Designing a helical minibinder against a Tox-PAAR-like domain

The target is a bacterial Tox-PAAR-like domain-containing protein. Its site is a largely nonpolar surface of strands and loops, rich in proline and methionine.

Target sequence: MAGVVFPAATMKGGQAMCLGPIDVCKVPAPPAPPIPMPFPNIAMLNMALNTTTTVLFENMPVLVQMSETPLSSGDEPGVAGGVISGVFIGPMMCKVGSGKVKAQGKGVMVMTGMTSHNGKNPNVPVGMIVQAANTKVLVSP

Starting binder, 94 residues: SRARLRRDLRRVSRAWSEMSRESEEILRIVEEGEDSREAIRRIYRVAARILRAIREKMEIFARDPEVMRKVAEAYVRKVEAGDPEFPFPFLRNQ

Backbone model:
Amino acid sequence: MAGVVFPAATMKGGQAMCLGPIDVCKVPAPPAPPIPMPFPNIAMLNMALNTTTTVLFENMPVLVQMSETPLSSGDEPGVAGGVISGVFIGPMMCKVGSGKVKAQGKGVMVMTGMTSHNGKNPNVPVGMIVQAANTKVLVSP
Amino acid sequence: SRARLRRDLRRVSRAWSEMSRESEEILRIVEEGEDSREAIRRIYRVAARILRAIREKMEIFARDPEVMRKVAEAYVRKVEAGDPEFPFPFLRNQ
């Protein structure tokens, strides 16, 4: 546990994804009702909101716990919406930041940090930051 | 047409199994707690494979919506049957 560090998530870029194709959204099937099916979901970190404003890494805003992306990708055919969230291509939310390093009062998101996908009442509660474009600032989870 | 449909269904099934398997590999890498540099490298590679599988599946769905409909119907049948491993573990066990 001690000494493990990962790249911090910043608006320089990177991706979060749900763990598996588990974003269940409904697809149209006229004349039948919409049919649910599972999709992947990924979110690009460069579109993040609710990031830091004064603390910057590599001169870029930092993603922290409760940062979000307003949109995601992967479930576009599910136009009738997620079975829990009611939306498709919906927000990714950063759920668990570093327990040791905070920025502006919130834990810094790192590669491996927990996310939720496709809605603020999430359609998928299990996701992770899997890539960060920042390679210089490493933070303990 | 029917042969093409079956081939595309098999390709989607393999892509979904791959996505599931690789997602489990990411969790395993994190749990192992090995050297940070090696873990970062492995996760990056696994994520790239997942993204490639996602692209292939979405390209197939875009070209032939019937493939997508058939996958959705299979998912509903498994849910109605009470299969606790659908949709992803069932695809992996082929």

All structures and binding outcomes here are computed, and none has been measured. Target residues are always labelled as such; all others belong to the binder. Each variant is made from the best design so far, initially the starting binder.

1. The first variant is Y75L+P87M, and predicted binding worsens greatly. Y75, on helix 3, lies against target V24, P36, M37 and P38, while P87, in a loop, has no lasting contact. The variant cannot be placed reliably on the target. Aromatic rings stack well on prolines, so losing the tyrosine is a plausible cause, though P87M may contribute.

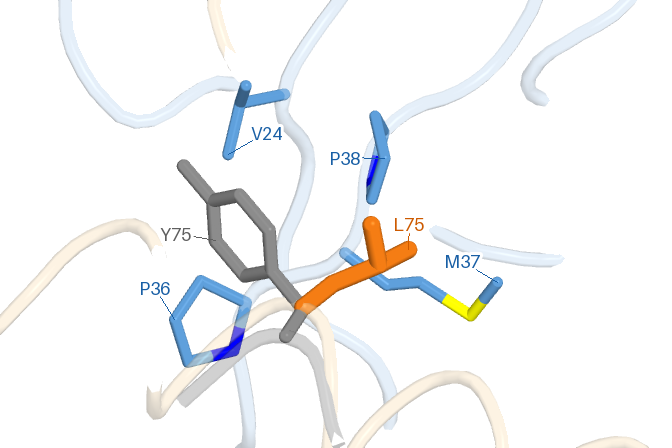
Y75L, with the variant laid onto the earlier pose, beside target V24, P36, M37 and P38; in close-ups the old side chain is gray, the new one orange and the target's residues blue. Throughout, dashed lines are the polar contacts of just the one model drawn; only those that persist from model to model count as bonds in the text.

2. Relative to the best design so far, S23Q+M68I makes a much poorer predicted binder. S23, on helix 1, touches target L19 and hydrogen-bonds to the backbone of target G20. M68, on helix 3, meets target V27, M37 and P77. No dependable binding arrangement emerges. Glutamine may be too long for the serine's place, or branched isoleucine may fit less well than flexible methionine.

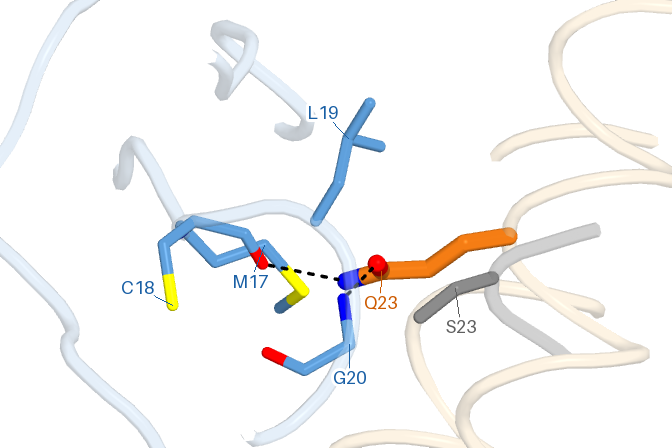
S23Q beside target M17, C18, L19 and G20.

3. Between S20E+A39G+F88R and the best design so far, the latter has a large predicted advantage. S20 only grazes target P21, A39 rests on target F6, and the loop residue F88 covers target P21, I22 and P38. The variant's placement is uncertain. It puts charges near a nonpolar patch and a flexible glycine in helix 2, any of which could be costly.

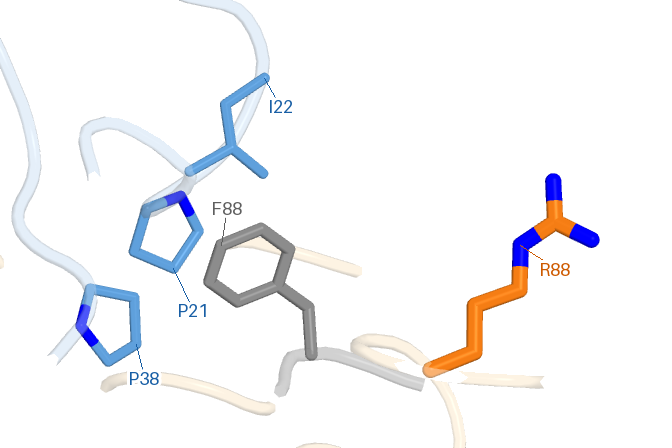
F88R, with the variant laid onto the earlier pose, beside target P21, I22 and P38.

4. For P87Q alone, predicted binding worsens. Neither residue keeps a steady hold on the target, so contacts do not explain the result. Proline restricts the backbone and may help shape the loop that carries F88.

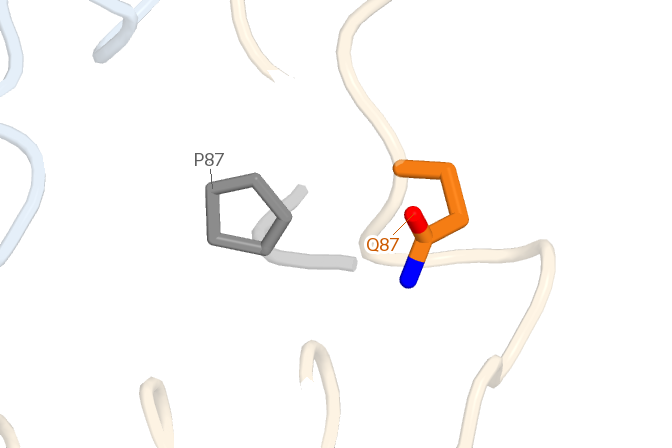
P87Q, with the old binder laid onto the new pose and no target residue near enough to draw.

5. I40L+Y75M is predicted to make a far poorer binder. I40, on helix 2, nestles against target F6, P7 and M111, and the variant yields no trustworthy complex. Both replacements remain hydrophobic, which suggests that shape matters at one or both positions: leucine branches differently from isoleucine, and methionine lacks tyrosine's flat ring.

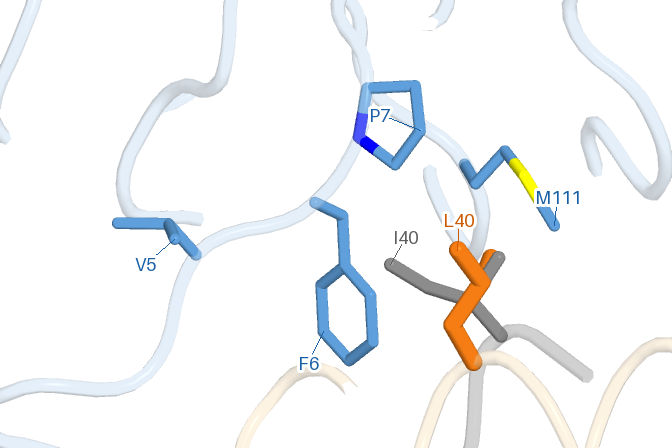
I40L beside target V5, F6, P7 and M111.

6. Set against S23A+L27R+Y44E, the best design so far is strongly favored in the prediction. A23 cannot make the serine's hydrogen bond and scarcely reaches target L19, which R27 leaves altogether. On helix 2, E44 lies against target M111, where Y44 meets target Q131. The binder shifts, gaining some contacts but separating W16 from target P38 and I43 from target V130. Weakened packing around target L19 may be part of the cost.

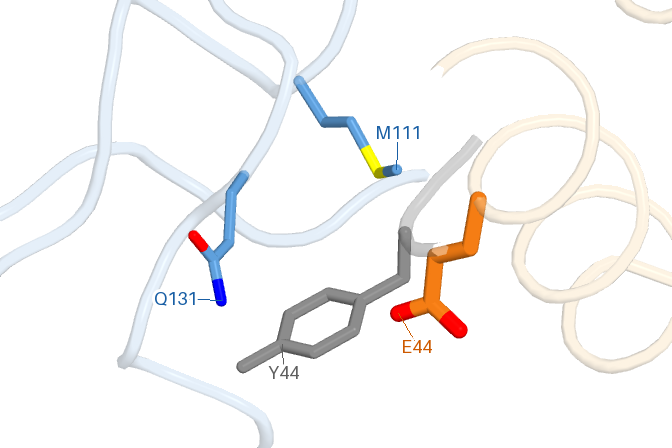
Y44E beside target M111 and Q131.

7. With M19L+I40T+Y44E, modelled binding worsens. L19 keeps the methionine's contact with target P21 and adds target P40. However, T40 loses target F6, and E44 only brushes target M111 and V130. Smaller, more polar side chains on helix 2 probably cover this nonpolar region less well, although their effects are not separated.

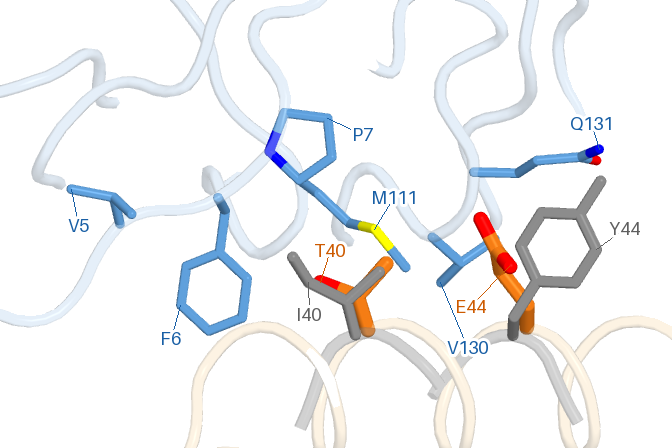
I40T+Y44E beside target V5, F6, P7, M111, V130 and Q131.

8. L51T+E73M makes a poorer predicted binder than the best design so far. L51, on helix 2, reaches target Q15, M17 and I42, whereas the shorter threonine hardly meets target Q15 and M17. On helix 3, M73 sits more closely on target I35 than the glutamate does. Lost reach at position 51 may outweigh that gain.

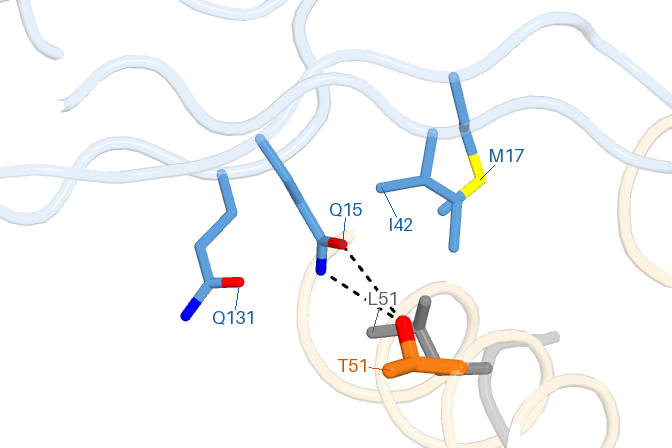
L51T beside target Q15, M17, I42 and Q131.

9. Comparing I43A+Y75V with the best design so far, the predicted advantage stays with the latter. A43 retains target M111 but loses target V130, and V75 keeps only target V24, giving up the stretch from target P36 to P38. The binder moves, and W16 also leaves target P38. Both replacements remove bulk that probably helps seat the helices.

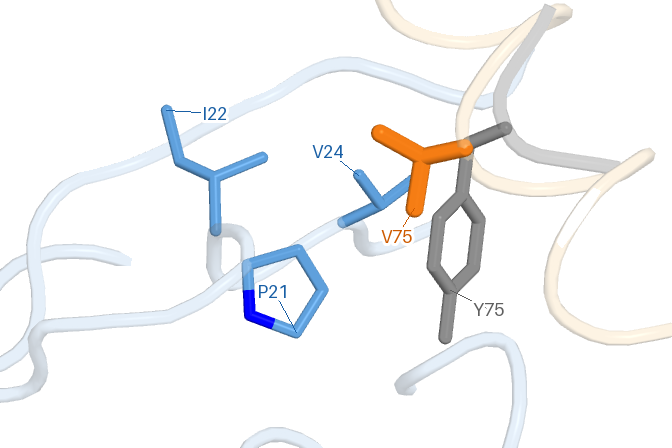
Y75V, with the old binder laid onto the new pose, beside target P21, I22 and V24.

10. Next comes G33A+E73K, and predicted binding improves. In the loop between helices 1 and 2, alanine's methyl group settles against target V4, which glycine barely reaches. K73 rests on target I35, presumably through the hydrocarbon part of its side chain. Either small addition of nonpolar contact could help. Both replacements are carried forward.

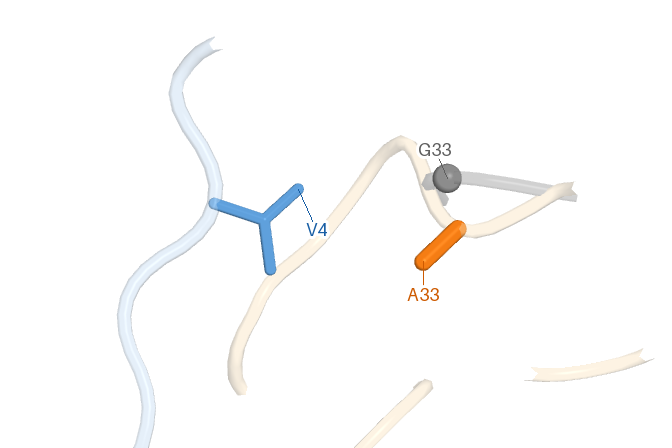
G33A beside target V4.

11. Relative to this new best design, A72G makes a roughly equivalent predicted binder. A72 packs against target I35 and M37, which glycine only skims. M68 loses target V27, while M58 gains target F39 and P40, so the changes may offset each other. A72 is retained.

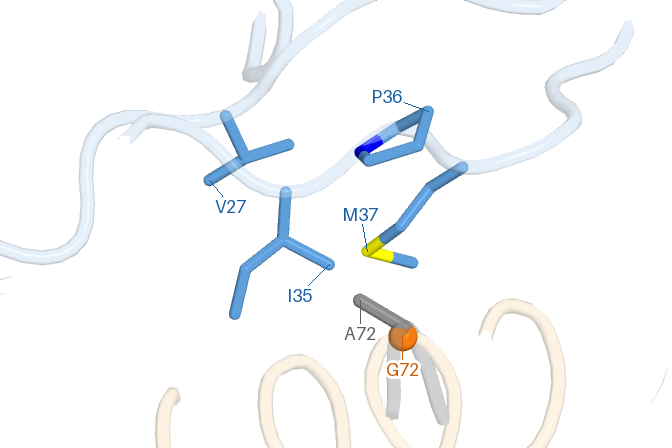
A72G beside target V27, I35, P36 and M37.

12. S36V+F88L+Q94N trails the best design so far by a wide predicted margin. S36, on helix 2, hydrogen-bonds to the backbone of target V5. Valine touches target V4, V5 and F6 but has no hydroxyl for that bond. L88 meets target V24 in place of target I22 and P38, and terminal residue 94 has no stable contact in either form. The lost bond and the lost ring are both plausible causes.

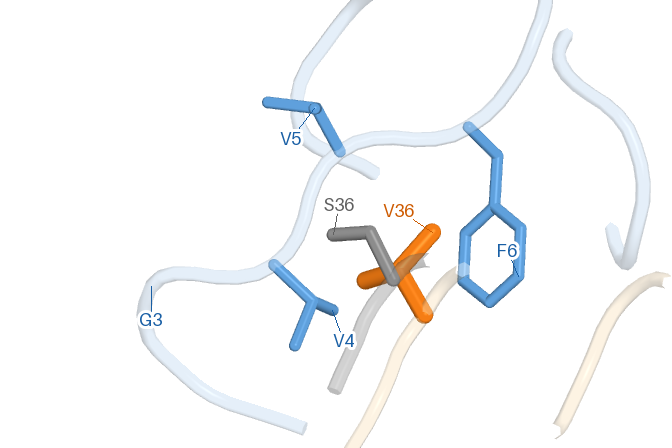
S36V beside target G3, V4, V5 and F6.

13. With S36W+Q94V, predicted binding worsens sharply, and the model finds no convincing placement. Since Q94 has no regular partner on the target, suspicion falls on the tryptophan, which removes the serine hydroxyl and puts a bulky ring close to the target backbone.

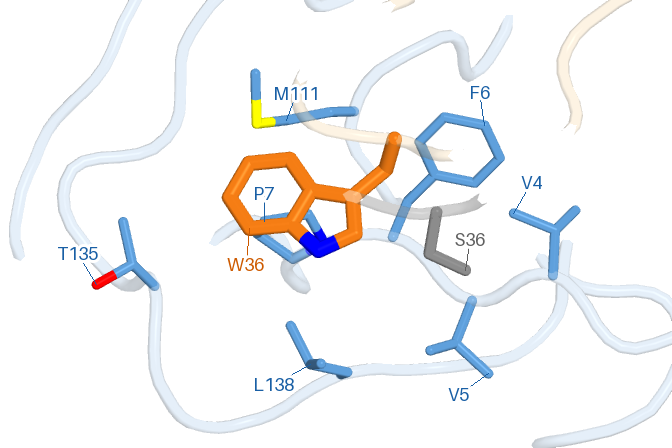
S36W beside target V4, V5, F6, P7, M111, T135 and L138.

14. L51R makes a better predicted binder than the best design so far. Leucine offers only packing against target Q15, M17 and I42. Arginine keeps the contact with target M17 and hydrogen-bonds to target Q15 and Q131. Its long stem and polar tip appear to suit a spot where methionine lies beside glutamines, consistent with the short threonine's poor reach in variant 8. This single replacement earns the credit and is carried forward.

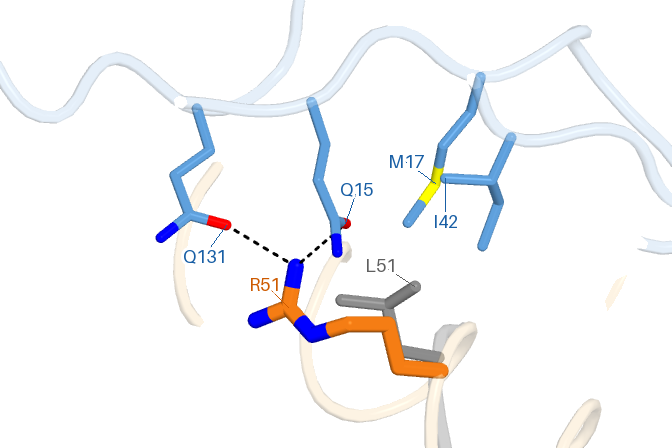
L51R beside target Q15, M17, I42 and Q131.

15. Between S23D+K73L and the best design so far, the prediction heavily favors the latter. D23 preserves the contact with target L19 and the hydrogen bond to target G20, while L73 meets target P36 instead of target I35. The binder shifts: despite new contacts elsewhere, W16 loses target P38, L27 loses target L19 and V30 loses target M128. A charge at position 23 may unsettle helix 1, but K73L cannot be excluded.

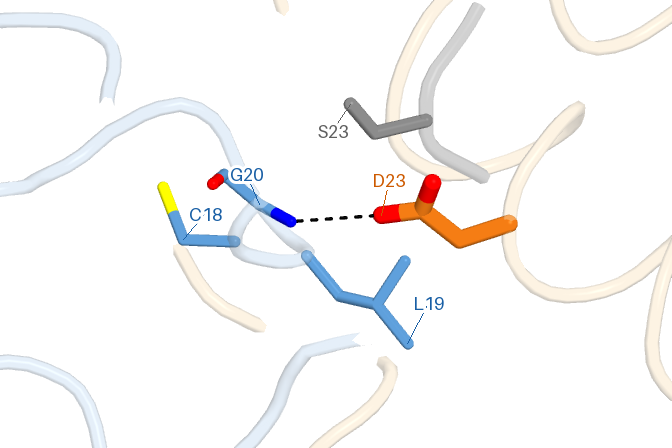
S23D beside target C18, L19 and G20.

16. For M68P+K73E+V76Q, all on helix 3, predicted binding improves. P68 keeps target P77 but releases target M37. E73, the original residue, only grazes target A29 and I35, and Q76 lies on target I35 where valine meets target P36. Elsewhere, W16 and K57 gain hydrogen bonds to the backbones of target P38 and G74, respectively, while M58 and F61 lose some packing. The benefit may come from this subtle resettling, and no single replacement can be credited. All three are carried forward.

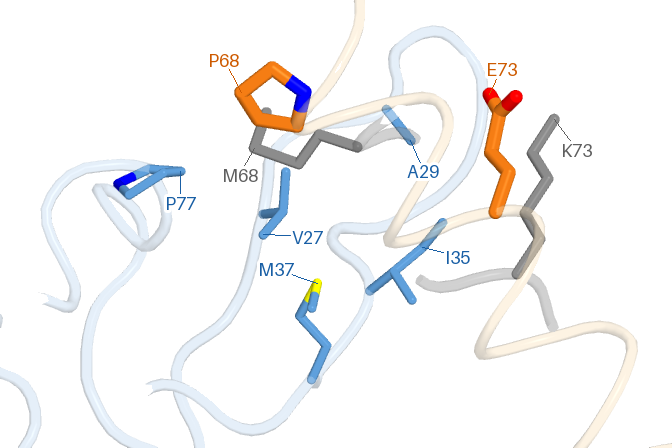
M68P+K73E beside target V27, A29, I35, M37 and P77.

17. S23L makes a poorer predicted binder than the best design so far. Leucine packs against target L19 and G20 but forfeits the backbone hydrogen bond, and V30 loses target M128. Together with the glutamine, alanine and aspartate variants, this suggests that a small, neutral hydroxyl side chain fits best here.

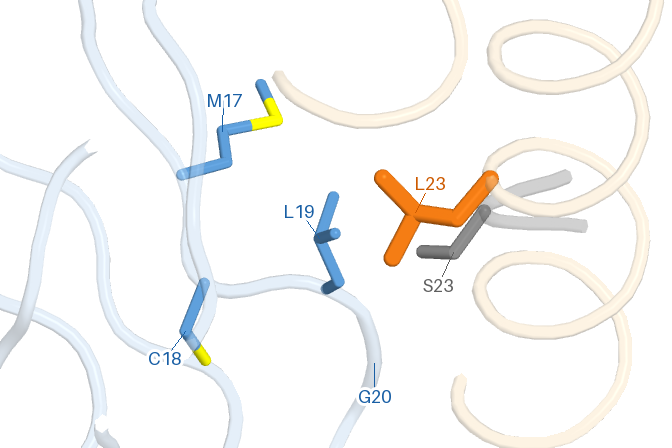
S23L beside target M17, C18, L19 and G20.

The best design overall is variant 16, which differs from the start by G33A+L51R+M68P+V76Q. It is predicted to bind far better than the starting binder, and its interface is modelled with confidence.

Final sequence: SRARLRRDLRRVSRAWSEMSRESEEILRIVEEAEDSREAIRRIYRVAARIRRAIREKMEIFARDPEVPRKVAEAYQRKVEAGDPEFPFPFLRNQ

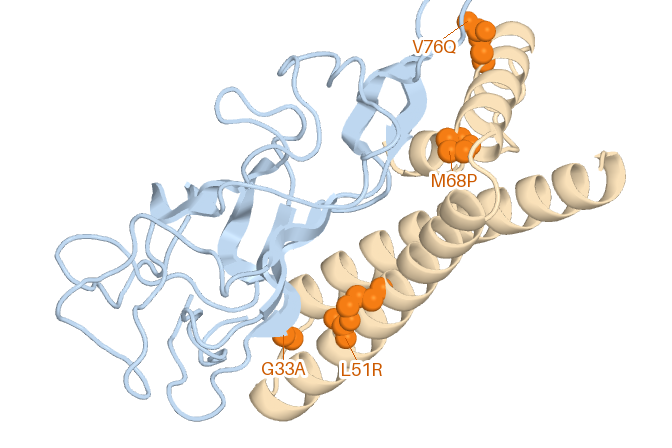
The whole final complex, with the target pale blue, the binder pale orange and side chains that differ from the start as orange spheres.

For this target, the predictions favor broad nonpolar packing secured by well-placed hydrogen bonds. Aromatic rings cover the proline-rich patch around target P38: W16, Y75 and, in the final model, F90, which occupies the surface first held by F88. Hydrophobic L27 covers target L19, while I40 and I43 cover the region of target F6, M111 and V130, with Y44 alongside. Serines at 23 and 36 bond to the backbone of target G20 and V5, and a long arginine at 51 reaches target Q15 and Q131.

The predictions also favor keeping P87 and, as a group, A33, P68 and Q76, while position 72 accepts alanine or glycine. They argue against replacing either serine, shortening residue 51, or trading the interface's rings and isoleucines for smaller or more polar side chains, although most of these cautions rest on variants with several replacements.